Q: How does a small protein grip a mostly helical surface where oily and aromatic side chains mix with polar groups that must give up water to meet a partner? That is the problem posed by this PTS EIIB type-3 domain-containing protein from Lactobacillaceae.

The target sequence is: MLFYKYQLSTGDAIMKNVLLVCGQGISSQLFLGEAKRTAETQRVPLHFSATSLMEVTPELLAEQDLVLLAPQVAYQAKMRAKIGDQVQTAPIPNDIYGWLNSQALVKYACHQLNFAPAAVTVAY

The starting minibinder, of 79 residues, is: NLILSEKERKKLQKRFKKELKEIEKLVKEGNWEEAVKKFKKIYKKLNKAQKITIINYMWATVGYGDPEGFIEFIKEVVN

Folding the sequences together gives this model.
Amino acid sequence: MLFYKYQLSTGDAIMKNVLLVCGQGISSQLFLGEAKRTAETQRVPLHFSATSLMEVTPELLAEQDLVLLAPQVAYQAKMRAKIGDQVQTAPIPNDIYGWLNSQALVKYACHQLNFAPAAVTVAY
Amino acid sequence: NLILSEKERKKLQKRFKKELKEIEKLVKEGNWEEAVKKFKKIYKKLNKAQKITIINYMWATVGYGDPEGFIEFIKEVVN
């Protein structure tokens, strides 16, 4: 029995891959987990993953629709601009990352992707 | 729980926003001694989840440019 609603798009809600490039400490893991939960709860078709700058590869970047950089990574990434050339890349605002604000992070990612939620005209 | 709810996060931000901005200014000015004193006063009032968030905020705003200095700053605050 299905007791949840699917959002039927009017055609084109496509899952978007969003990579957070951040540190590997406890706060980065908490932030990733909360971003995933927020996207799921708000029914936003974003798939979040995270890695460190040292573990970024061209193959990983090729899988992403958007790369979001923690502040400490954004500073280093400006010195290594080639990472940004493969995929749309943006820094996470300090007030979003610093406060671990997953609500604002999801909204920011949507804005960066020019993502408009599909009109909800059918409940499942 | 190690992460704050949206409501708890907003409350924390409102309560300490001005004090955190002053601490950030002191750090940017190189006045670490006064920054430690101010941060200790608020740090003592925080629960575990609030401490994680506030330390992450300070890292994200003023800590990443001097990681070793930031580690020493936090050690002094928690000591």

A: It takes a match in both shape and chemistry. Every structure and binding change here is a computed prediction, not a measurement.

Q: The first candidate changes binder arginine 9 to lysine and tyrosine 64 to leucine. Arg9 touches target Trp99 and hydrogen-bonds to Asn101; Tyr64 rests on target Pro71, Gln72 and Tyr75. Will the binder engage more strongly?

A: No, far less strongly in the prediction, with no reliable bound arrangement. Losing either the guanidinium group or the aromatic ring could be responsible. The starting design remains the current lead.

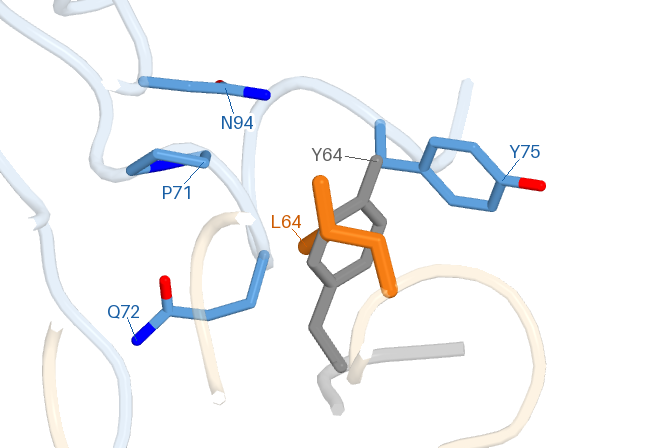
Tyrosine 64 to leucine beside target Pro71, Gln72 and Tyr75, with the old side chain gray, the new orange and target residues blue. The close-ups each come from a single predicted structure, whose polar contacts are dashed; some don't hold up in repeat predictions, and the text doesn't count them.

Q: Binder Gln13, in the first helix, lies against target Trp99. Does glutamine 13 to histidine bring stronger binding?

A: No, predicted binding weakens sharply, and the binder's placement becomes uncertain. A rigid ring may not fit where the flexible amide does.

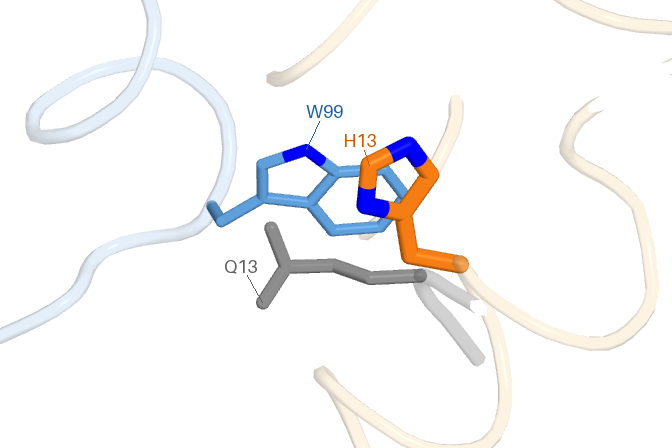
Glutamine 13 to histidine beside target Trp99.

Q: Next come threonine 53 to alanine and glycine 63 to phenylalanine. Thr53, in the binder's third helix, touches target Trp99; loop residue Gly63 has no lasting contact. Does this candidate bind more tightly?

A: No, about as tightly in the prediction, so neither mutation stays. Ala53 grazes target Gly98, and Phe63 finds no steady partner. Binder Arg9 gains a salt bridge to target Glu34, perhaps offsetting lost packing.

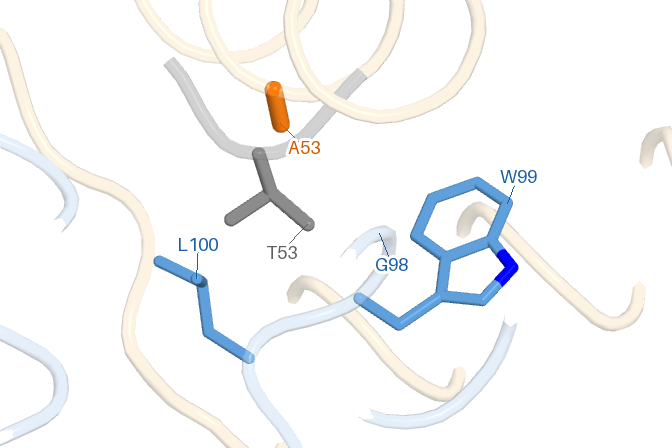
Threonine 53 to alanine near target Gly98, Trp99 and Leu100.

Q: Evaluate leucine 12 to asparagine with alanine 60 to glycine. First-helix Leu12 leans on target Trp99, while third-helix Ala60 skims target Pro71, Asn94, Tyr97 and Gly98.

A: It probably underperforms the current lead. Asn12 hardly reaches Trp99, and Gly60 makes only glancing contacts. Lost hydrophobic cover or a helix loosened by glycine could explain it.

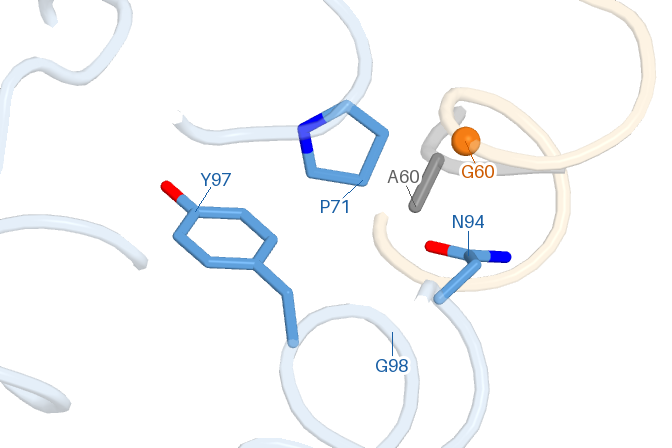
Alanine 60 to glycine near target Pro71, Asn94, Tyr97 and Gly98.

Q: Binder Val62 sits in a loop without steady target contact. Would you keep valine 62 to serine or drop it?

A: Keep it; predicted binding improves, making this the current lead. Ser62 has no steady partner either, so contacts don't explain the gain.

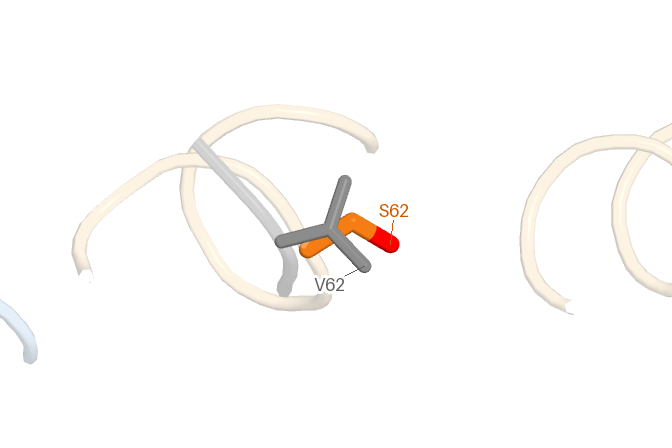
Valine 62 to serine, with no target residue near enough to show.

Q: Third-helix Asn56 hydrogen-bonds to target Ser27 and the backbone of Tyr97 and Gly98; loop residue Gly65 brushes target Tyr75. Is asparagine 56 to leucine with glycine 65 to leucine an improvement or a regression?

A: A large predicted regression, with no convincing complex. Leucine's side chain cannot make the amide's hydrogen bonds, a plausible cause, though Leu65 may contribute.

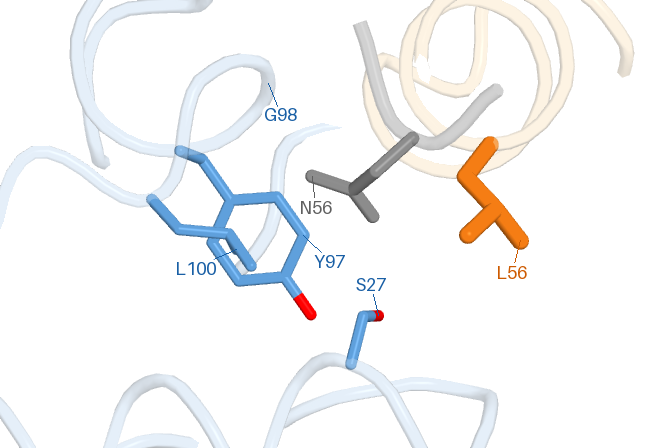
Asparagine 56 to leucine among target Ser27, Tyr97, Gly98 and Leu100.

Q: Binder Glu6 touches target Gln103. Binder Tyr57 lies on target Gly98 and Trp99, sharing a backbone hydrogen bond with that glycine. Will glutamate 6 to serine with tyrosine 57 to valine strengthen engagement?

A: No, it is expected to engage less strongly. The binder shifts, and its Leu2 and Ile3 leave target Leu30. Ser6 grazes target Glu34; Val57 keeps both neighbours but loses the hydrogen bond. Valine's branched shape may suit the helix poorly, but either mutation could be responsible.

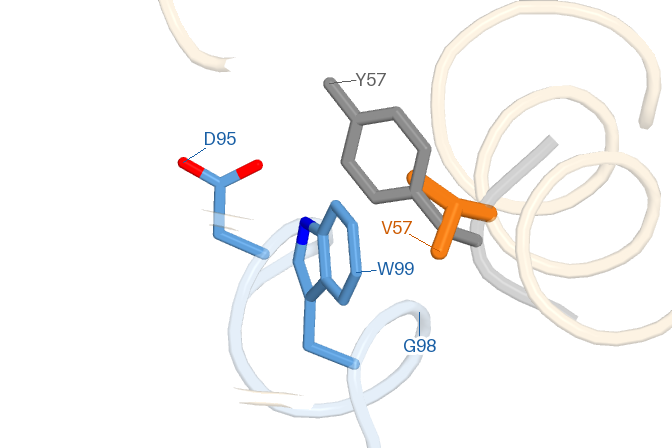
Tyrosine 57 to valine near target Asp95, Gly98 and Trp99.

Q: In the current lead, second-helix Tyr43 has no stable target contact, and Ala60 has a backbone hydrogen bond with target Asn94. Does tyrosine 43 to leucine with alanine 60 to lysine bind more tightly?

A: No, far less tightly as modelled, with no dependable docking. Lysine may crowd the interface, or losing Tyr43 may unsettle the binder's fold.

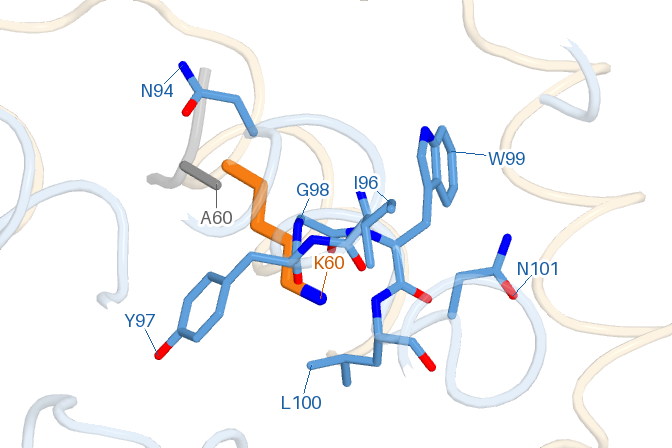
Alanine 60 to lysine, overlaid on the earlier design's pose, near target Asn94, Tyr97 and Gly98.

Q: How does alanine 60 to histidine fare alone, at that same spot beside target Asn94?

A: It probably falls far below the current lead, and no clear binding position emerges. This isolated mutation suggests there is little room for bulk here.

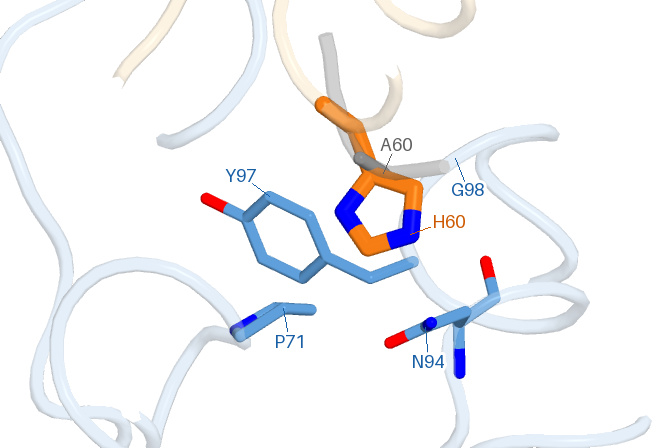
Alanine 60 to histidine near target Pro71, Asn94, Tyr97 and Gly98.

Q: Would you keep leucine 12 to phenylalanine with glycine 65 to arginine? Leu12 rests on target Trp99, and Gly65 just reaches target Tyr75.

A: Keep both; computed binding improves, and they join Ser62 in the current lead. Phe12 meets Trp99 and Arg65 lies against Tyr75. Binder Ala60 also settles onto target Tyr97, while binder Ile54 leaves Trp99. Aromatic packing and arginine's longer reach could each help, but their shares can't be separated.

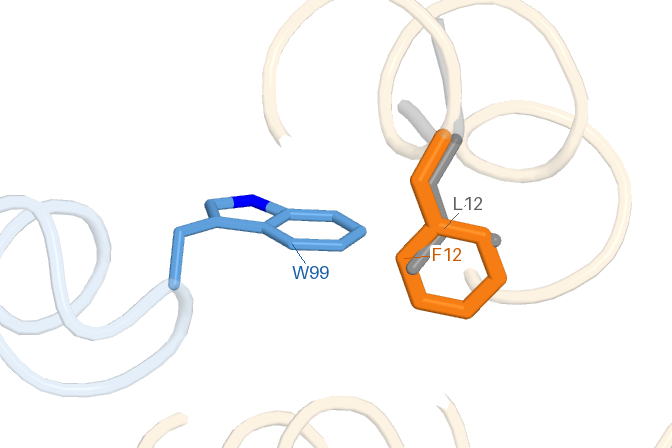
Leucine 12 to phenylalanine beside target Trp99.

Q: Binder Leu2 touches target Leu30, and Arg9 still meets target Trp99 and Asn101. Is leucine 2 to phenylalanine with arginine 9 to phenylalanine an improvement or a regression?

A: A steep regression in the prediction, leaving the complex poorly defined. Phenylalanine lacks arginine's charge and hydrogen-bond donors, although the ring at position 2 might also fit badly.

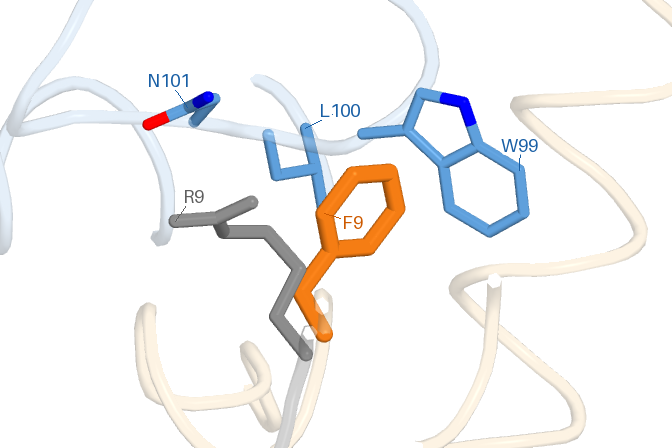
Arginine 9 to phenylalanine, overlaid on the earlier design's pose, near target Trp99, Leu100 and Asn101.

Q: Will glutamine 13 to isoleucine with alanine 60 to methionine give a stronger hold? Gln13 contacts target Trp99, and Ala60 contacts target Tyr97.

A: No, a much weaker one is predicted, without a trustworthy placement. Both positions already fare badly with histidine, so losing the amide and overfilling alanine's space are both plausible causes.

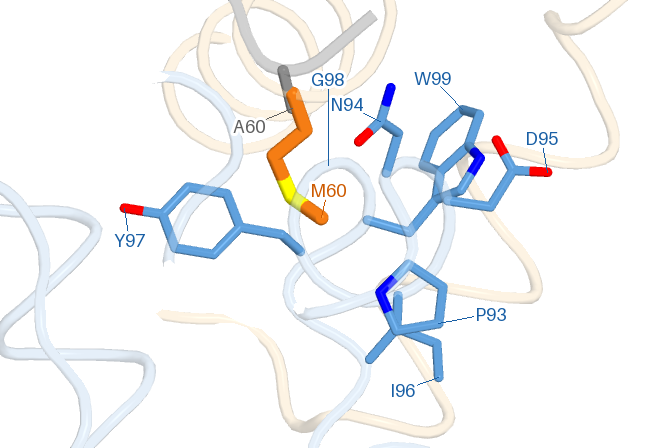
Alanine 60 to methionine, overlaid on the earlier design's pose, near target Asn94, Tyr97 and Gly98.

Q: First-helix Lys17 has no lasting target contact, while third-helix Trp59 rests on target Gln72. Does lysine 17 to glutamate with tryptophan 59 to phenylalanine bring stronger binding?

A: Yes, stronger binding is predicted, and this becomes the current lead. Glu17 reaches target Trp99, and Phe59 keeps Gln72. Binder Ile3 gains target Leu100, though binder Arg9 loses its hydrogen bond to target Asn101. The added packing may help, but neither mutation earns the credit alone.

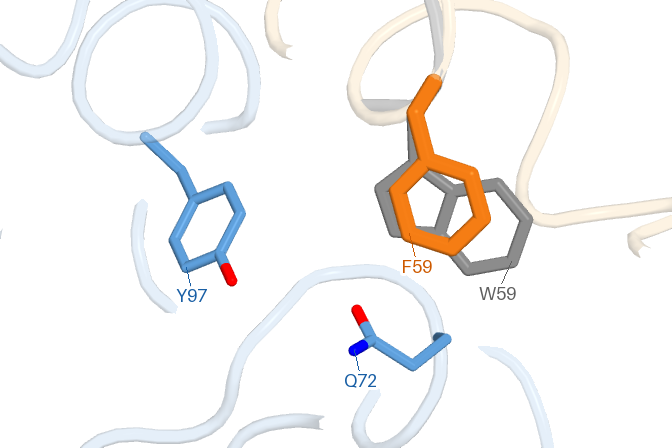
Tryptophan 59 to phenylalanine near target Gln72 and Tyr97.

Q: Binder Arg9 still lies against target Trp99 and Asn101. Does arginine 9 to serine make binding tighter?

A: No, modelled binding is far looser. Ser9 scarcely touches Trp99. With the hydrogen bond already gone, this suggests that arginine's long, flat-tipped side chain matters in itself.

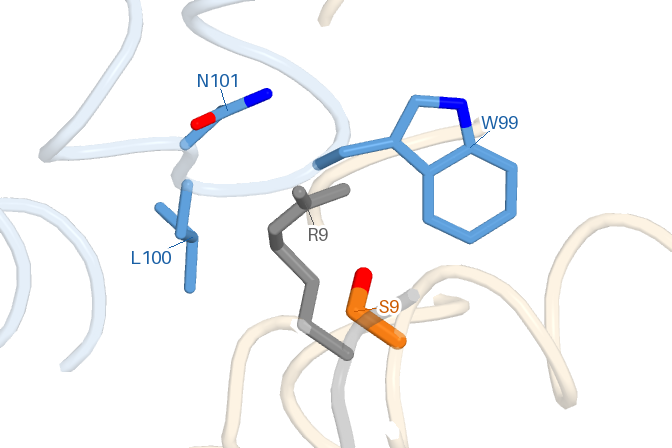
Arginine 9 to serine near target Trp99, Leu100 and Asn101.

Q: Evaluate tyrosine 64 to aspartate, in the binder loop covering target Pro71, Gln72 and Tyr75.

A: It probably does worse than the current lead. Asp64 retains Gln72 and Tyr75 but loses Pro71. A short, charged group likely covers this patch less well than a broad ring.

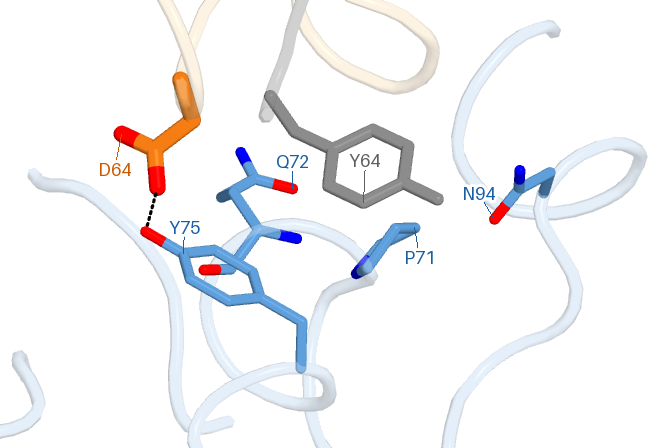
Tyrosine 64 to aspartate near target Pro71, Gln72 and Tyr75.

Q: First-helix Glu6 touches target Gln103. Would you keep or drop glutamate 6 to leucine?

A: Drop it; predicted binding suffers. Leu6 still meets Gln103, but binder Arg9 trades target Asn101 for Glu34 and nearby backbone, while binder Leu2 leaves target Leu30. Glutamate may help position this end of the binder, which also rearranges in the candidate carrying Ser6.

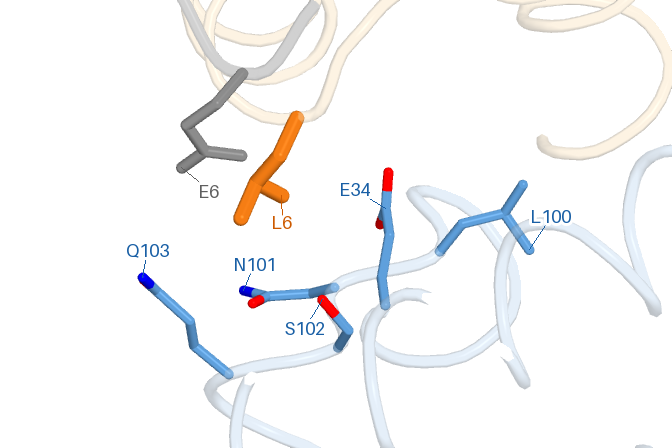
Glutamate 6 to leucine, with the old binder overlaid on the new pose, near target Glu34, Asn101 and Gln103.

Q: Third-helix Ile52 contacts target Leu30, and Ala60 sits on target Tyr97. Is isoleucine 52 to methionine with alanine 60 to serine a step forward or back?

A: A predicted step back. Both contacts persist and Met52 adds target Ser27, but binder Ile3 loses target Leu100. Methionine's flexibility or burying serine's hydroxyl might carry a cost; the contacts don't settle it.

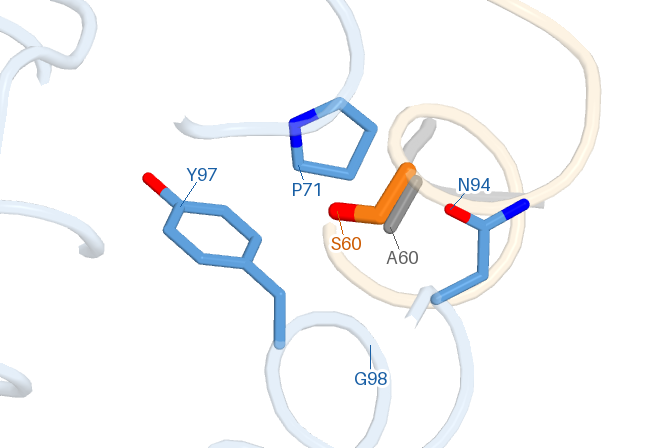
Alanine 60 to serine near target Pro71, Asn94, Tyr97 and Gly98.

Q: Ile3, in the binder's opening loop, touches target Leu30, Glu34 and Leu100. Will isoleucine 3 to threonine let it engage more strongly?

A: No, about as strongly in the prediction, so Ile3 stays. Thr3 keeps Leu30 and gains a hydrogen bond to Glu34 but loses Leu100, apparently an even trade.

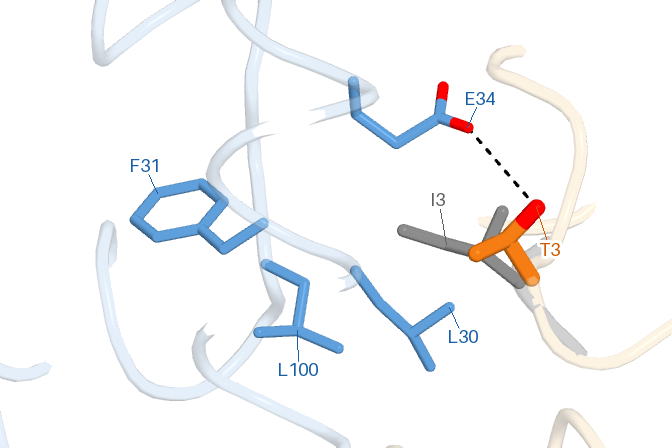
Isoleucine 3 to threonine near target Leu30, Phe31, Glu34 and Leu100.

Q: Which design comes out best overall?

A: The one carrying Phe12, Glu17, Phe59, Ser62 and Arg65. It is predicted to bind far better than the start, with a confidently modelled interface.

Its sequence is: NLILSEKERKKFQKRFEKELKEIEKLVKEGNWEEAVKKFKKIYKKLNKAQKITIINYMFATSGYRDPEGFIEFIKEVVN

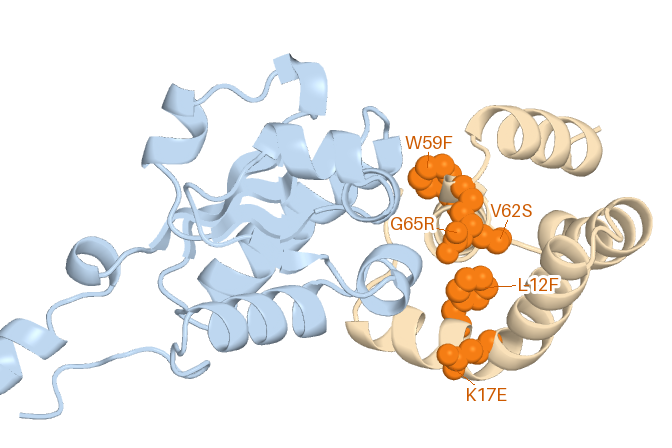
The final complex, with the target pale blue, the binder pale orange and side chains that differ from the start as orange spheres.

Q: So what does this target want from a binder?

A: The predictions favor surrounding target Trp99 with hydrophobic groups and long polar side chains: binder Arg9, Phe12, Gln13, Glu17 and Leu20 from the first helix, joined by Thr53 and Tyr57 from the third. Along target Tyr97 and Gly98, they favor a close approach, with a hydrogen-bonding amide at binder position 56 and a small alanine at 60.

On one flank, binder Phe59, Tyr64 and Arg65 offer broad, flat groups to target Pro71, Gln72 and Tyr75. On the other, aliphatic binder residues 2, 3 and 52 cover target Leu30, though threonine serves at 3.

The clearest things the predictions disfavor are bulk at binder position 60, a short replacement for Arg9, histidine for Gln13, aspartate for Tyr64 and leucine for Glu6.